The target is a DUF4829 domain-containing protein from Clostridium thailandense.

Target sequence: MDSPEIFVDSDYILALKTADKYCCAWLSRAGSIAYDLISDNIKSQYKDKEDFIMQFAGVSNPHHEAFEISGCSCRAKDRITFRVWMYYHYTGEYIPPYKRPDNNTFIELIKIEEETWLVDKVTTKP

Starting minibinder: MSRKIFEKLNPKEREEYVEVDRLLRTLLPLPLSDENIESIKEFLRNNYSEEVVKIMFRKFGIEN

Predicted complex (target, then binder):
Amino acid sequence: MDSPEIFVDSDYILALKTADKYCCAWLSRAGSIAYDLISDNIKSQYKDKEDFIMQFAGVSNPHHEAFEISGCSCRAKDRITFRVWMYYHYTGEYIPPYKRPDNNTFIELIKIEEETWLVDKVTTKP
Amino acid sequence: MSRKIFEKLNPKEREEYVEVDRLLRTLLPLPLSDENIESIKEFLRNNYSEEVVKIMFRKFGIEN
């Protein structure tokens, strides 16, 4: 079975860089960092910056363990969506070490300037 | 061994090391054409310090 060819150019890598930084912020619950990586579309969904920071950090449960950006699920002009496995567990929950999450996270990035990509939408699907 | 290399890098190079390591771990498992690989190499040469790129090409077995 032939796999489709992945077109990897500077836009792809720049978008991936933003997605990776966003996921790192999620891992460490660093809302201030994430705020600098999200678009005005996402920012408008929150009362203000502090509201976003609080909600992004959440509480210390679940435990954020790791993430894996597994590839591009969709690409259009100035938009790239990455499929991400986000690994977490709640205190007391048993998760086998190798089990992938039941849901995928999709991180859609938008190009706002020649070298600037921001997270525009984050969704979770079974 | 990689910790000793990392500790000898200046602060900017350490940031680049971590960032490039993560990028390559995501990109290299993809079914990349030879042209994709060359695009990645050119991107890295243009955006990161020569020392970090040299270390990363060696670490991941990428032909210079």
């Amino acid at each position: 079975m032939d796999s489709p060819e992945i077109f990897v150019d500077s836009d792809y890598i720049l978008a991936l860089k933003t997605a990776d930084k966003y996921c790192c912020a999620w891992l460490s619950r660093a809302g201030s960092i994430a705020y600098d990586l999200i678009s005005d579309n996402i920012k408008s969904q929150y009362k203000d910056k502090e509201d976003f920071i609080m909600q992004f950090a959440g509480v210390s449960n679940p435990h954020h363990e790791a993430f894996e950006i597994s590839g591009c699920s969709c690409r259009a002009k100035d938009r790239i969506t990455f499929r991400v496995w986000m690994y977490y567990h709640y205190t007391g929950e048993y998760i086998p070490p190798y089990k992938r999450p039941d849901n995928n996270t999709f991180i859609e990035l938008i190009k706002i300037e020649e070298e600037t990509w921001l997270v525009d939408k984050v969704t979770t699907k079974p | 061994m990689s910790r000793k290399i990392f500790e000898k890098l200046n602060p900017k190079e350490r940031e680049e090391y971590v960032e490039v390591d993560r990028l390559l771990r995501t990109l290299l498992p993809l079914p990349l054409s030879d042209e994709n690989i060359e695009s990645i190499k050119e991107f890295l040469r243009n955006n990161y310090s020569e020392e970090v790129v040299k270390i990363m090409f060696r670490k991941f077995g990428i032909e210079n």

Every structure and binding change described here is a computational prediction, not an observation.

Problem: The starting binder is our reference. Its Arg22 forms a salt bridge with target Asp20 and rests against Cys24 and Phe67, its Leu32 grazes target Val8, and its Ser33 has no stable contact. With Arg22→His, Leu32→Phe and Ser33→Glu, does the design gain or lose predicted affinity?

Solution: It loses predicted affinity. Phe32 lies against target Val8 and Glu33 brushes Ile6. His22 hydrogen-bonds to target Asp20 but lacks the salt bridge and the reach to Cys24 and Phe67, a plausible cost.

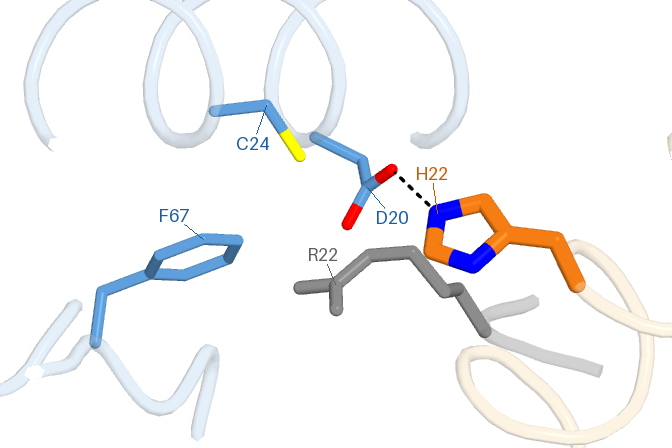
Arg22→His near target Asp20, Cys24 and Phe67, with the old side chain gray, the new one orange and target residues blue. The close-ups each come from a single predicted structure, whose polar contacts are dashed; the text counts only contacts that most of the models share.

Problem: Binder Leu23 sits against target Leu16 and Lys17, while Asp34 has no lasting contact. What are Leu23→Ile and Asp34→Lys likely to do to binding?

Solution: Likely diminish it. Lys34 finds no partner, and Ile23 only skims target Ile13 and Leu16. Branching closer to the backbone may spoil the fit.

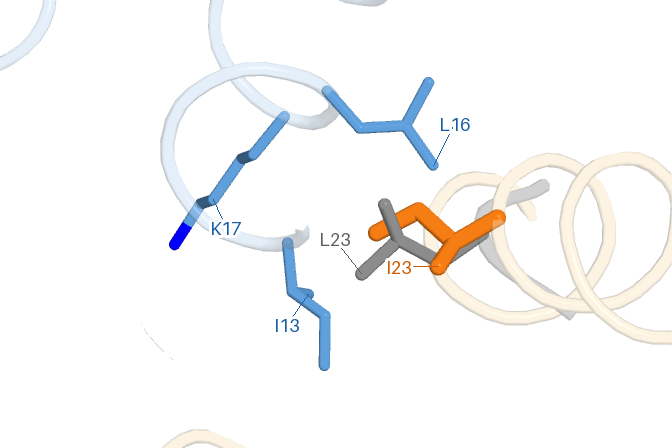
Leu23→Ile near target Ile13, Leu16 and Lys17.

Problem: Binder Thr26 touches target Leu16 and Ile69, and Asn46 has no regular partner. What is your call on Thr26→Val with Asn46→Lys: keep, cut or indifferent?

Solution: Keep; predicted binding improves, and this design becomes the reference. Val26 retains target Leu16, though not Ile69, and Lys46 forms a salt bridge with target Glu115. Either the new charge pair or the removal of a hydroxyl from a greasy patch could be responsible.

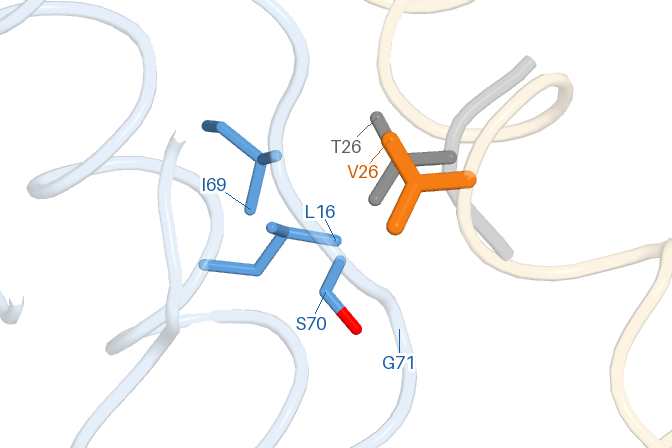
Thr26→Val near target Leu16, Ile69, Ser70 and Gly71.

Problem: In binder helix 3, Ile40 meets target Val8 and Ile13, and Phe43 meets Ile13 and Leu14. Do Ile40→Leu and Phe43→Met improve predicted binding?

Solution: No, they bring a large regression. Leu40 loses target Val8, and Met43 trades Leu14 for Ser10. Both remain hydrophobic, suggesting that shape matters too.

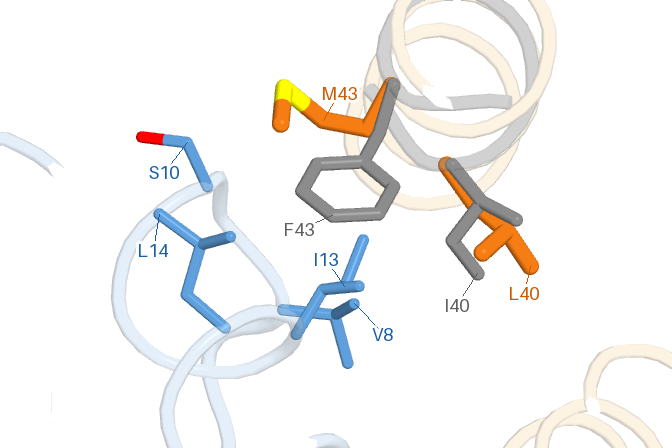
Phe43→Met and Ile40→Leu near target Val8, Ser10, Ile13 and Leu14.

Problem: Binder loop residue Leu30 touches target Ile6 and Gly71, Asn36 touches Val8, and Ser39 grazes Val8 and Ile13. Are Leu30→Val, Asn36→Asp and Ser39→Met predicted to help, hurt or be neutral?

Solution: They hurt badly in the model. Met39 settles against target Val8, Asp9 and Ile13, but Val30 loses its hold and Asp36 hardly meets Val8. Valine may be too short to reach from the loop.

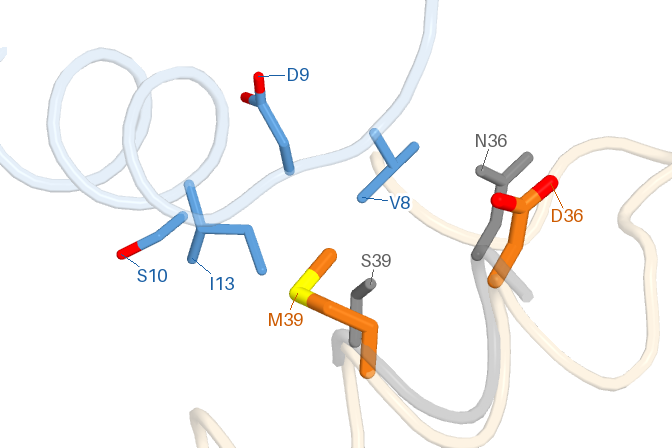
Ser39→Met and Asn36→Asp near target Val8, Asp9, Ser10 and Ile13.

Problem: Binder Val26 rests on target Leu16, Ser39 brushes Val8 and Ile13, and Phe43 covers Ile13 and Leu14. Do Val26→Ile, Ser39→Trp and Phe43→Ile favour or disfavour predicted binding?

Solution: They strongly disfavour it in the model. Ile26 adds target Ile69 and Trp39 finds Phe7, while Ile43 touches Asp9, Ser10 and Ile13 but misses Leu14. Losing the ring at 43 may outweigh the gains.

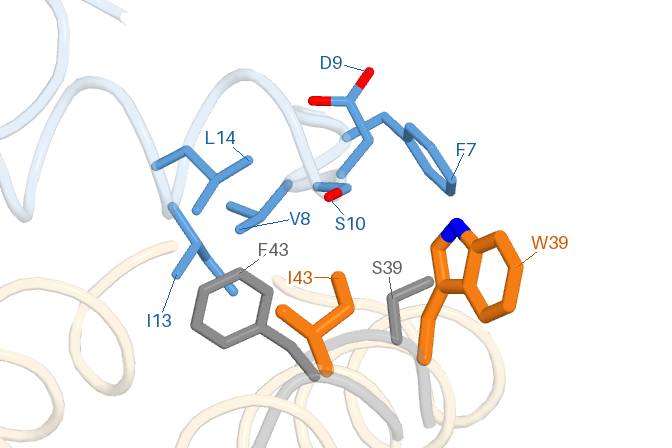
Phe43→Ile and Ser39→Trp near target Phe7, Val8, Asp9, Ser10, Ile13 and Leu14.

Problem: In binder helix 2, Arg22 pairs with target Asp20, and Leu23 and Val26 share target Leu16. Do Arg22→Asn, Leu23→Val and Val26→Ser raise or lower predicted affinity?

Solution: Predicted affinity falls sharply. Asn22 offers target Asp20 a hydrogen bond in place of the salt bridge. Val23 and Ser26 still touch target Leu16, but these smaller side chains probably bury it less well.

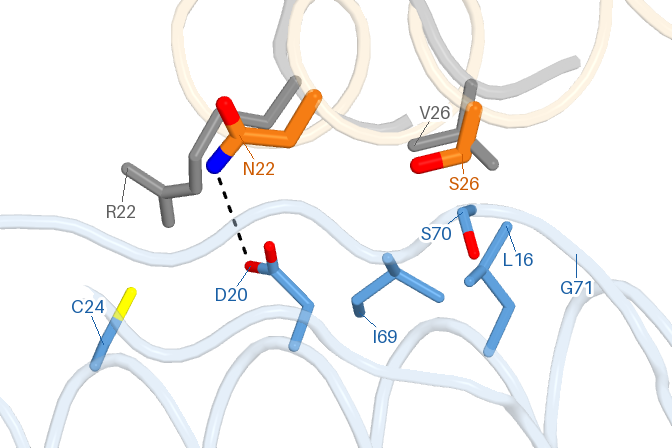
Val26→Ser and Arg22→Asn near target Leu16, Asp20, Ile69 and Ser70.

Problem: Binder Leu27 lies on target Tyr12 and Leu16, and Leu30 on Ile6 and Gly71. What would you expect Leu27→Arg and Leu30→Gln to do to binding?

Solution: Likely diminish it greatly. The binder shifts position, Arg27 keeps target Leu16 but leaves Tyr12 and pairs with Asp20, and Gln30 has no stable contact. A new salt bridge apparently cannot make up for two hydrophobic anchors.

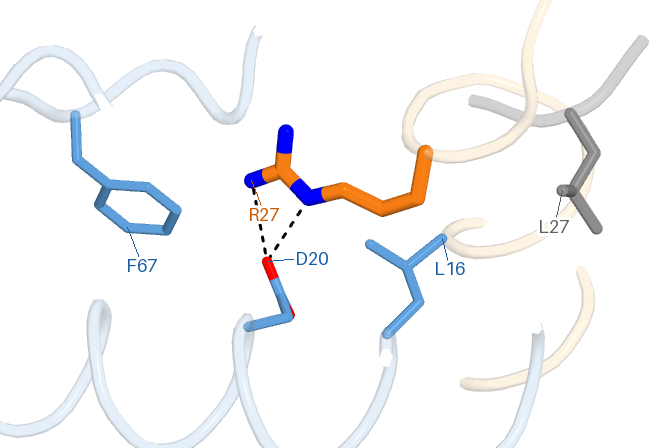
Leu27→Arg near target Leu16, Asp20 and Phe67, with the designs superimposed.

Problem: Binder Glu19 forms a salt bridge with target Lys17, and Ile40 touches target Val8 and Ile13. Would you keep or cut Glu19→Met with Ile40→Thr?

Solution: Cut; predicted binding worsens. Met19 merely brushes target Lys17, Asp20 and Lys21, and Thr40 only skims Val8 and Ile13. The lost charge pair and looser packing could both contribute.

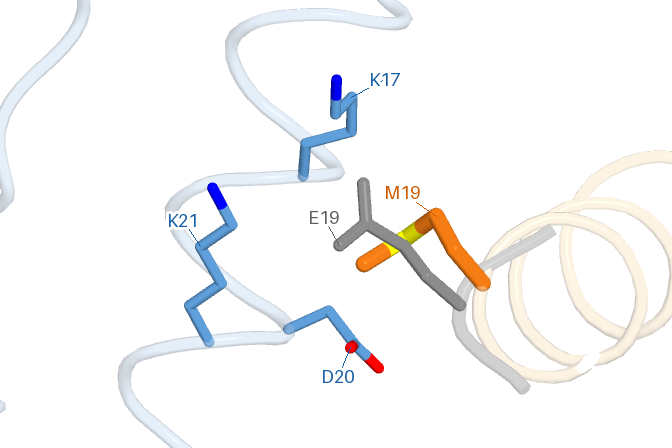
Glu19→Met near target Lys17, Asp20 and Lys21.

Problem: Binder Arg22 bridges to target Asp20, and Leu32 rests on target Val8. Is a design with Arg22→Ser and Leu32→Tyr a predicted improvement?

Solution: No, it is a major step back. Tyr32 keeps target Val8, while Ser22 makes only a hydrogen bond to Asp20. A short, neutral side chain again seems a poor substitute for arginine.

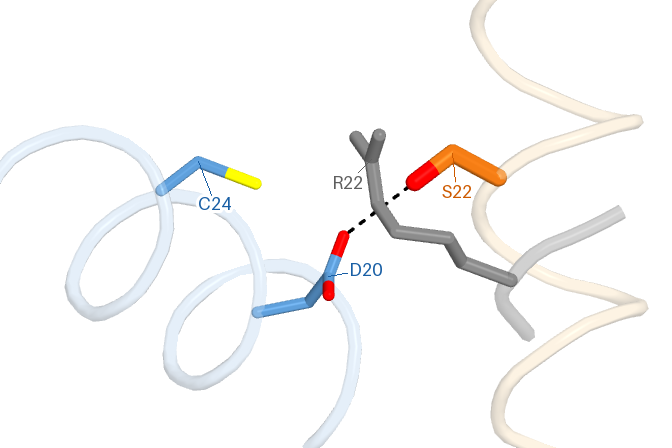
Arg22→Ser near target Asp20 and Cys24.

Problem: Binder Pro29, in helix 2, has no stable target contact, and Asn36 lies against target Val8. How do you rate Pro29→Ala with Asn36→Glu: helpful, harmful or neutral?

Solution: The pair helps predicted binding and carries into the new reference, although the salt bridge from Lys46 to target Glu115 disappears. Glu36 hydrogen-bonds to the backbone of target Val8, which the shorter Asn and Asp did not. Ala29 still makes no contact but may steady the helix.

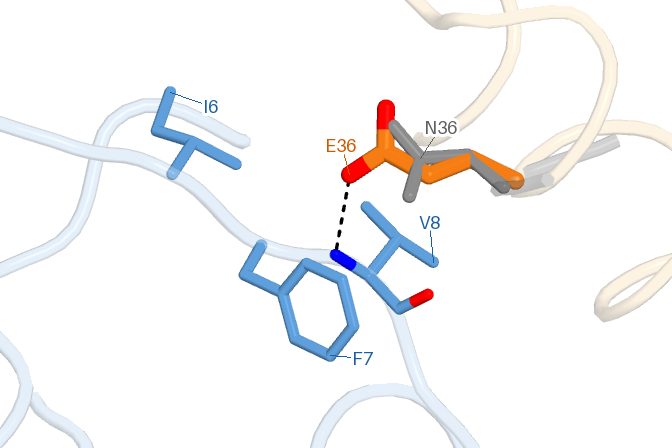
Asn36→Glu near target Ile6, Phe7 and Val8.

Problem: Binder Arg22 pairs with target Asp20, and Leu27 touches target Tyr12, Ile13 and Leu16. Are Arg22→Leu and Leu27→Ile expected to favour or disfavour binding?

Solution: They are predicted to disfavour it heavily. The binder moves, placing Leu22 against target Leu16, Lys17 and Asp20, and Ile27 against Val8 and Tyr12. Without the salt bridge, helix 2 may have less to hold it in register.

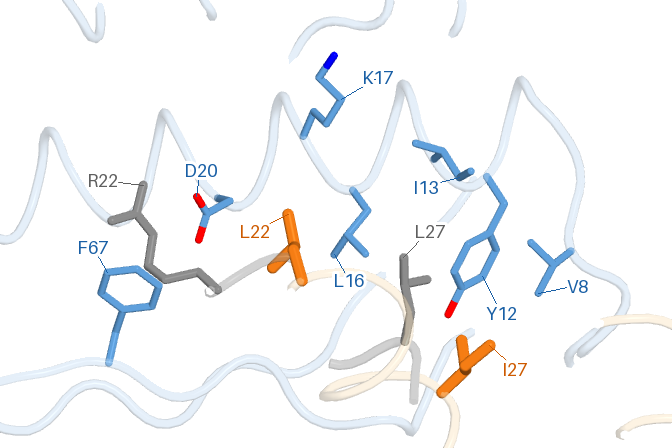
Arg22→Leu and Leu27→Ile near target Val8, Tyr12, Leu16, Lys17 and Asp20.

Problem: Binder Leu27 covers target Tyr12, Ile13 and Leu16; Ile40 covers Val8 and Ile13; and Phe43 covers Ser10, Ile13 and Leu14. With Leu27→Tyr, Ile40→Glu and Phe43→Ser, is predicted affinity gained or lost?

Solution: Much predicted affinity is lost. The model cannot place the binder reliably, so its contacts are unknown. Adding polar groups at all three hydrophobic positions around target Ile13 probably undermines the interface.

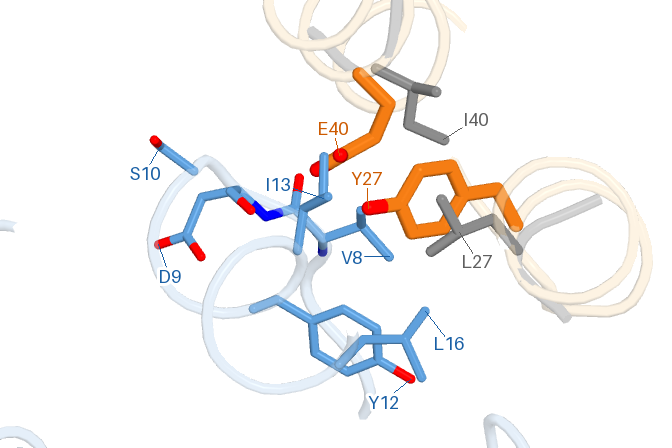
Leu27→Tyr and Ile40→Glu near target Val8, Tyr12, Ile13 and Leu16, with the designs superimposed.

Problem: Binder Ile40 touches target Val8 and Ile13, and Phe43 touches Ser10, Ile13 and Leu14. What is the likely effect of Ile40→Leu with Phe43→Leu?

Solution: Predicted binding drops steeply. Leu40 again misses target Val8 and Leu43 misses Leu14, suggesting that leucine fits neither site. Binder Glu19 also loses its salt bridge to target Lys17.

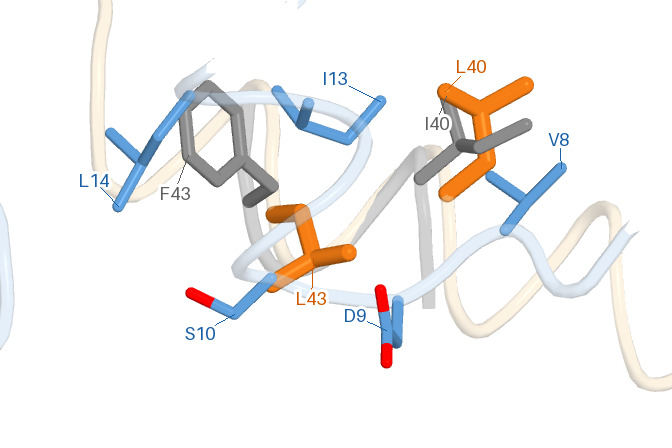
Phe43→Leu and Ile40→Leu near target Val8, Ser10, Ile13 and Leu14.

Problem: Binder Glu19 forms salt bridges with target Lys17 and Lys21, and Glu36 hydrogen-bonds to the backbone of target Val8. What is your call on Glu19→Lys with Glu36→Gln?

Solution: Cut; predicted binding is far worse, and no trustworthy arrangement emerges. Lys19 would face two target lysines, making repulsion a likely cause, though Gln36 may share the blame.

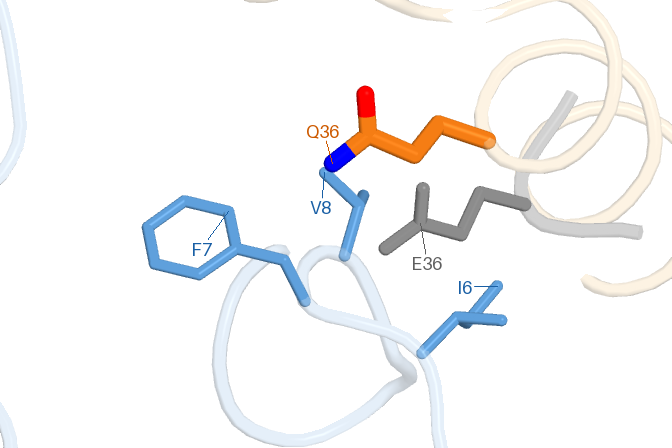
Glu36→Gln near target Ile6, Phe7 and Val8.

Problem: Binder Arg22 bridges to target Asp20, and Val26 sits on target Leu16 and Ile69. Do Arg22→Leu and Val26→Ile make for better predicted binding?

Solution: No, the predicted regression is large. Leu22 scarcely reaches target Asp20, and Ile26 keeps only Leu16. The missing salt bridge is the likelier cause, since every design without Arg22 has fared worse.

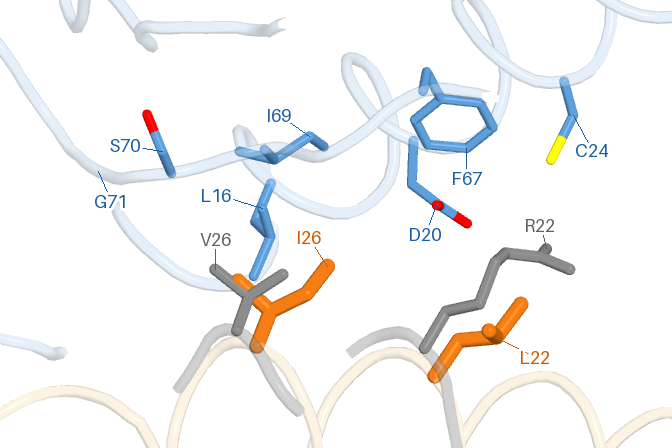
Val26→Ile and Arg22→Leu near target Leu16, Asp20, Phe67 and Ile69.

Problem: Binder Ser39 lightly touches target Val8, Asp9 and Ser10, while Leu28 and Glu63 have no stable contacts. Do you expect Leu28→Phe, Ser39→Ile and Glu63→Pro to help, hurt or do nothing?

Solution: They help predicted binding, and this design becomes the reference. Ile39 rests against target Asp9. Binder Glu35 and Glu36 now reach target Ile6, and Glu36 adds a hydrogen bond to the Phe7 backbone. Helix 3 may sit more snugly along this loop, though contacts cannot tell us what Phe28 and Pro63 contribute, as neither touches the target.

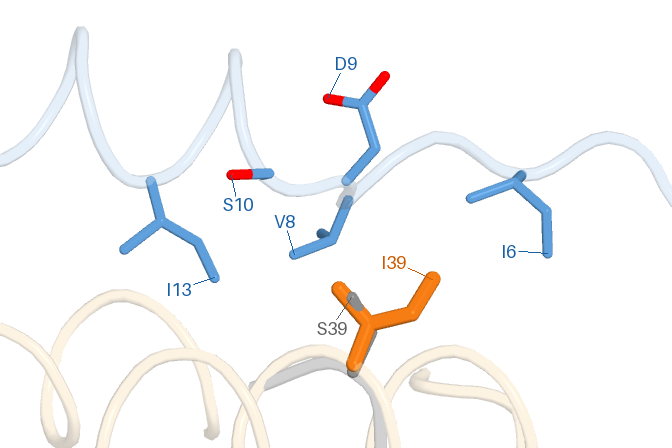
Ser39→Ile near target Ile6, Val8, Asp9, Ser10 and Ile13.

Problem: Binder Leu30 touches target Tyr12, Gly71 and Cys72, Glu35 touches Ile6, and Phe43 touches Ile13 and Leu14. Do Leu30→Met, Glu35→Asn and Phe43→Leu work for or against predicted binding?

Solution: They work strongly against it in the model. Met30 moves to target Val8, Asn35 loses contact, and Leu43 trades Leu14 for Ser10. Several footholds go together, so no single replacement can be blamed.

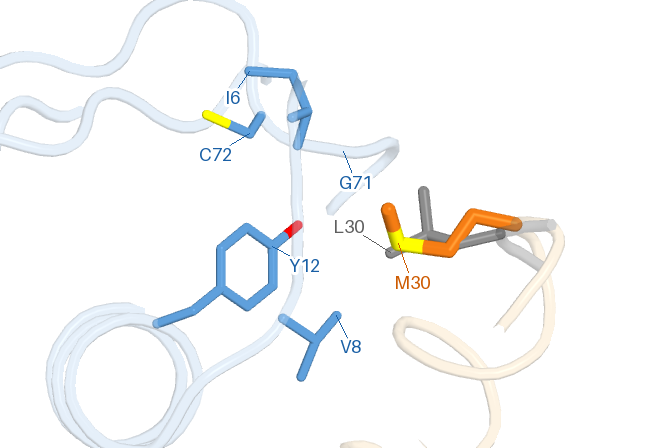
Leu30→Met near target Ile6, Val8, Tyr12, Gly71 and Cys72.

Problem: Binder Leu23 lies against target Leu16, and Leu32 against target Val8. Does a design with Leu23→Glu and Leu32→Met gain or lose predicted affinity?

Solution: It loses a great deal of predicted affinity, and the binder's placement becomes uncertain. Glu23 would put a negative charge against target Leu16 and near Asp20, probably a harsher change than Met32.

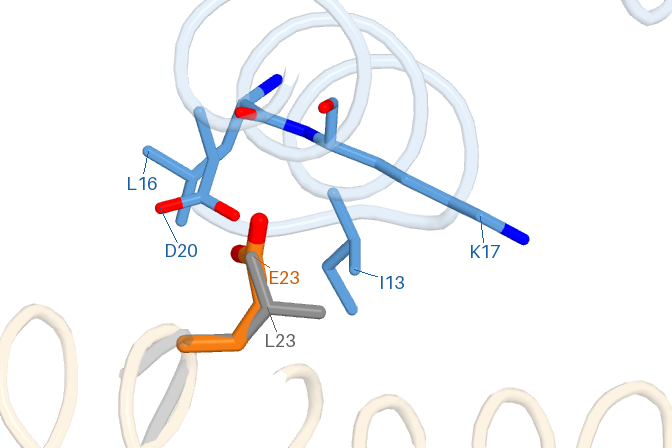
Leu23→Glu near target Ile13, Leu16, Lys17 and Asp20, with the designs superimposed.

The best design carries Thr26→Val, Leu28→Phe, Pro29→Ala, Asn36→Glu, Ser39→Ile, Asn46→Lys and Glu63→Pro. It is predicted to bind far better than the starting binder, with a confidently modelled interface.

Final sequence: MSRKIFEKLNPKEREEYVEVDRLLRVLFALPLSDEEIEIIKEFLRKNYSEEVVKIMFRKFGIPN

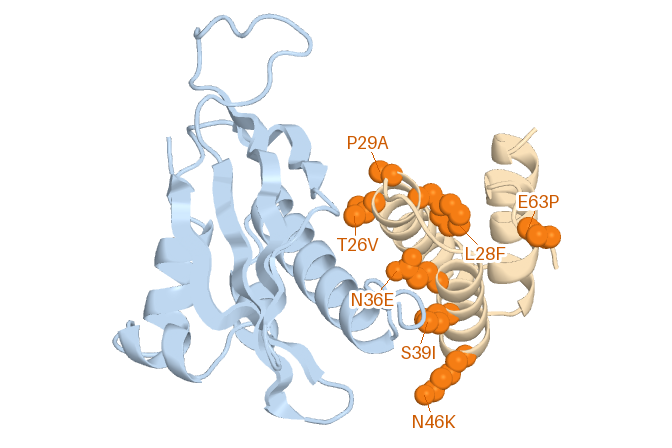
The final complex, with the target pale blue, the binder pale orange and side chains that differ from the start as orange spheres.

Because the replacements come in groups, the lessons for single positions are inferences. The predictions favour a closely fitted hydrophobic centre. Binder Leu23, Val26 and Leu27 surround target Leu16, and binder Leu27 and Leu30 meet target Tyr12. Binder Leu32 and Ile40 cover target Val8, while the ring of Phe43 spans target Ile13 and Leu14, a reach no tested substitute matches.

At the edges, the predictions favour complementary polar groups: an acid at binder position 19 for target Lys17, arginine at 22 for target Asp20, and glutamate at 36 for the backbone of target Phe7 and Val8. Ile39 against target Asp9 and Lys46 opposite target Glu115 also appear in improved designs, though the Lys46 salt bridge comes and goes. The predictions argue against charging or shrinking the hydrophobic anchors, removing the charges at 19 and 22, and assuming that leucine, isoleucine and methionine are interchangeable.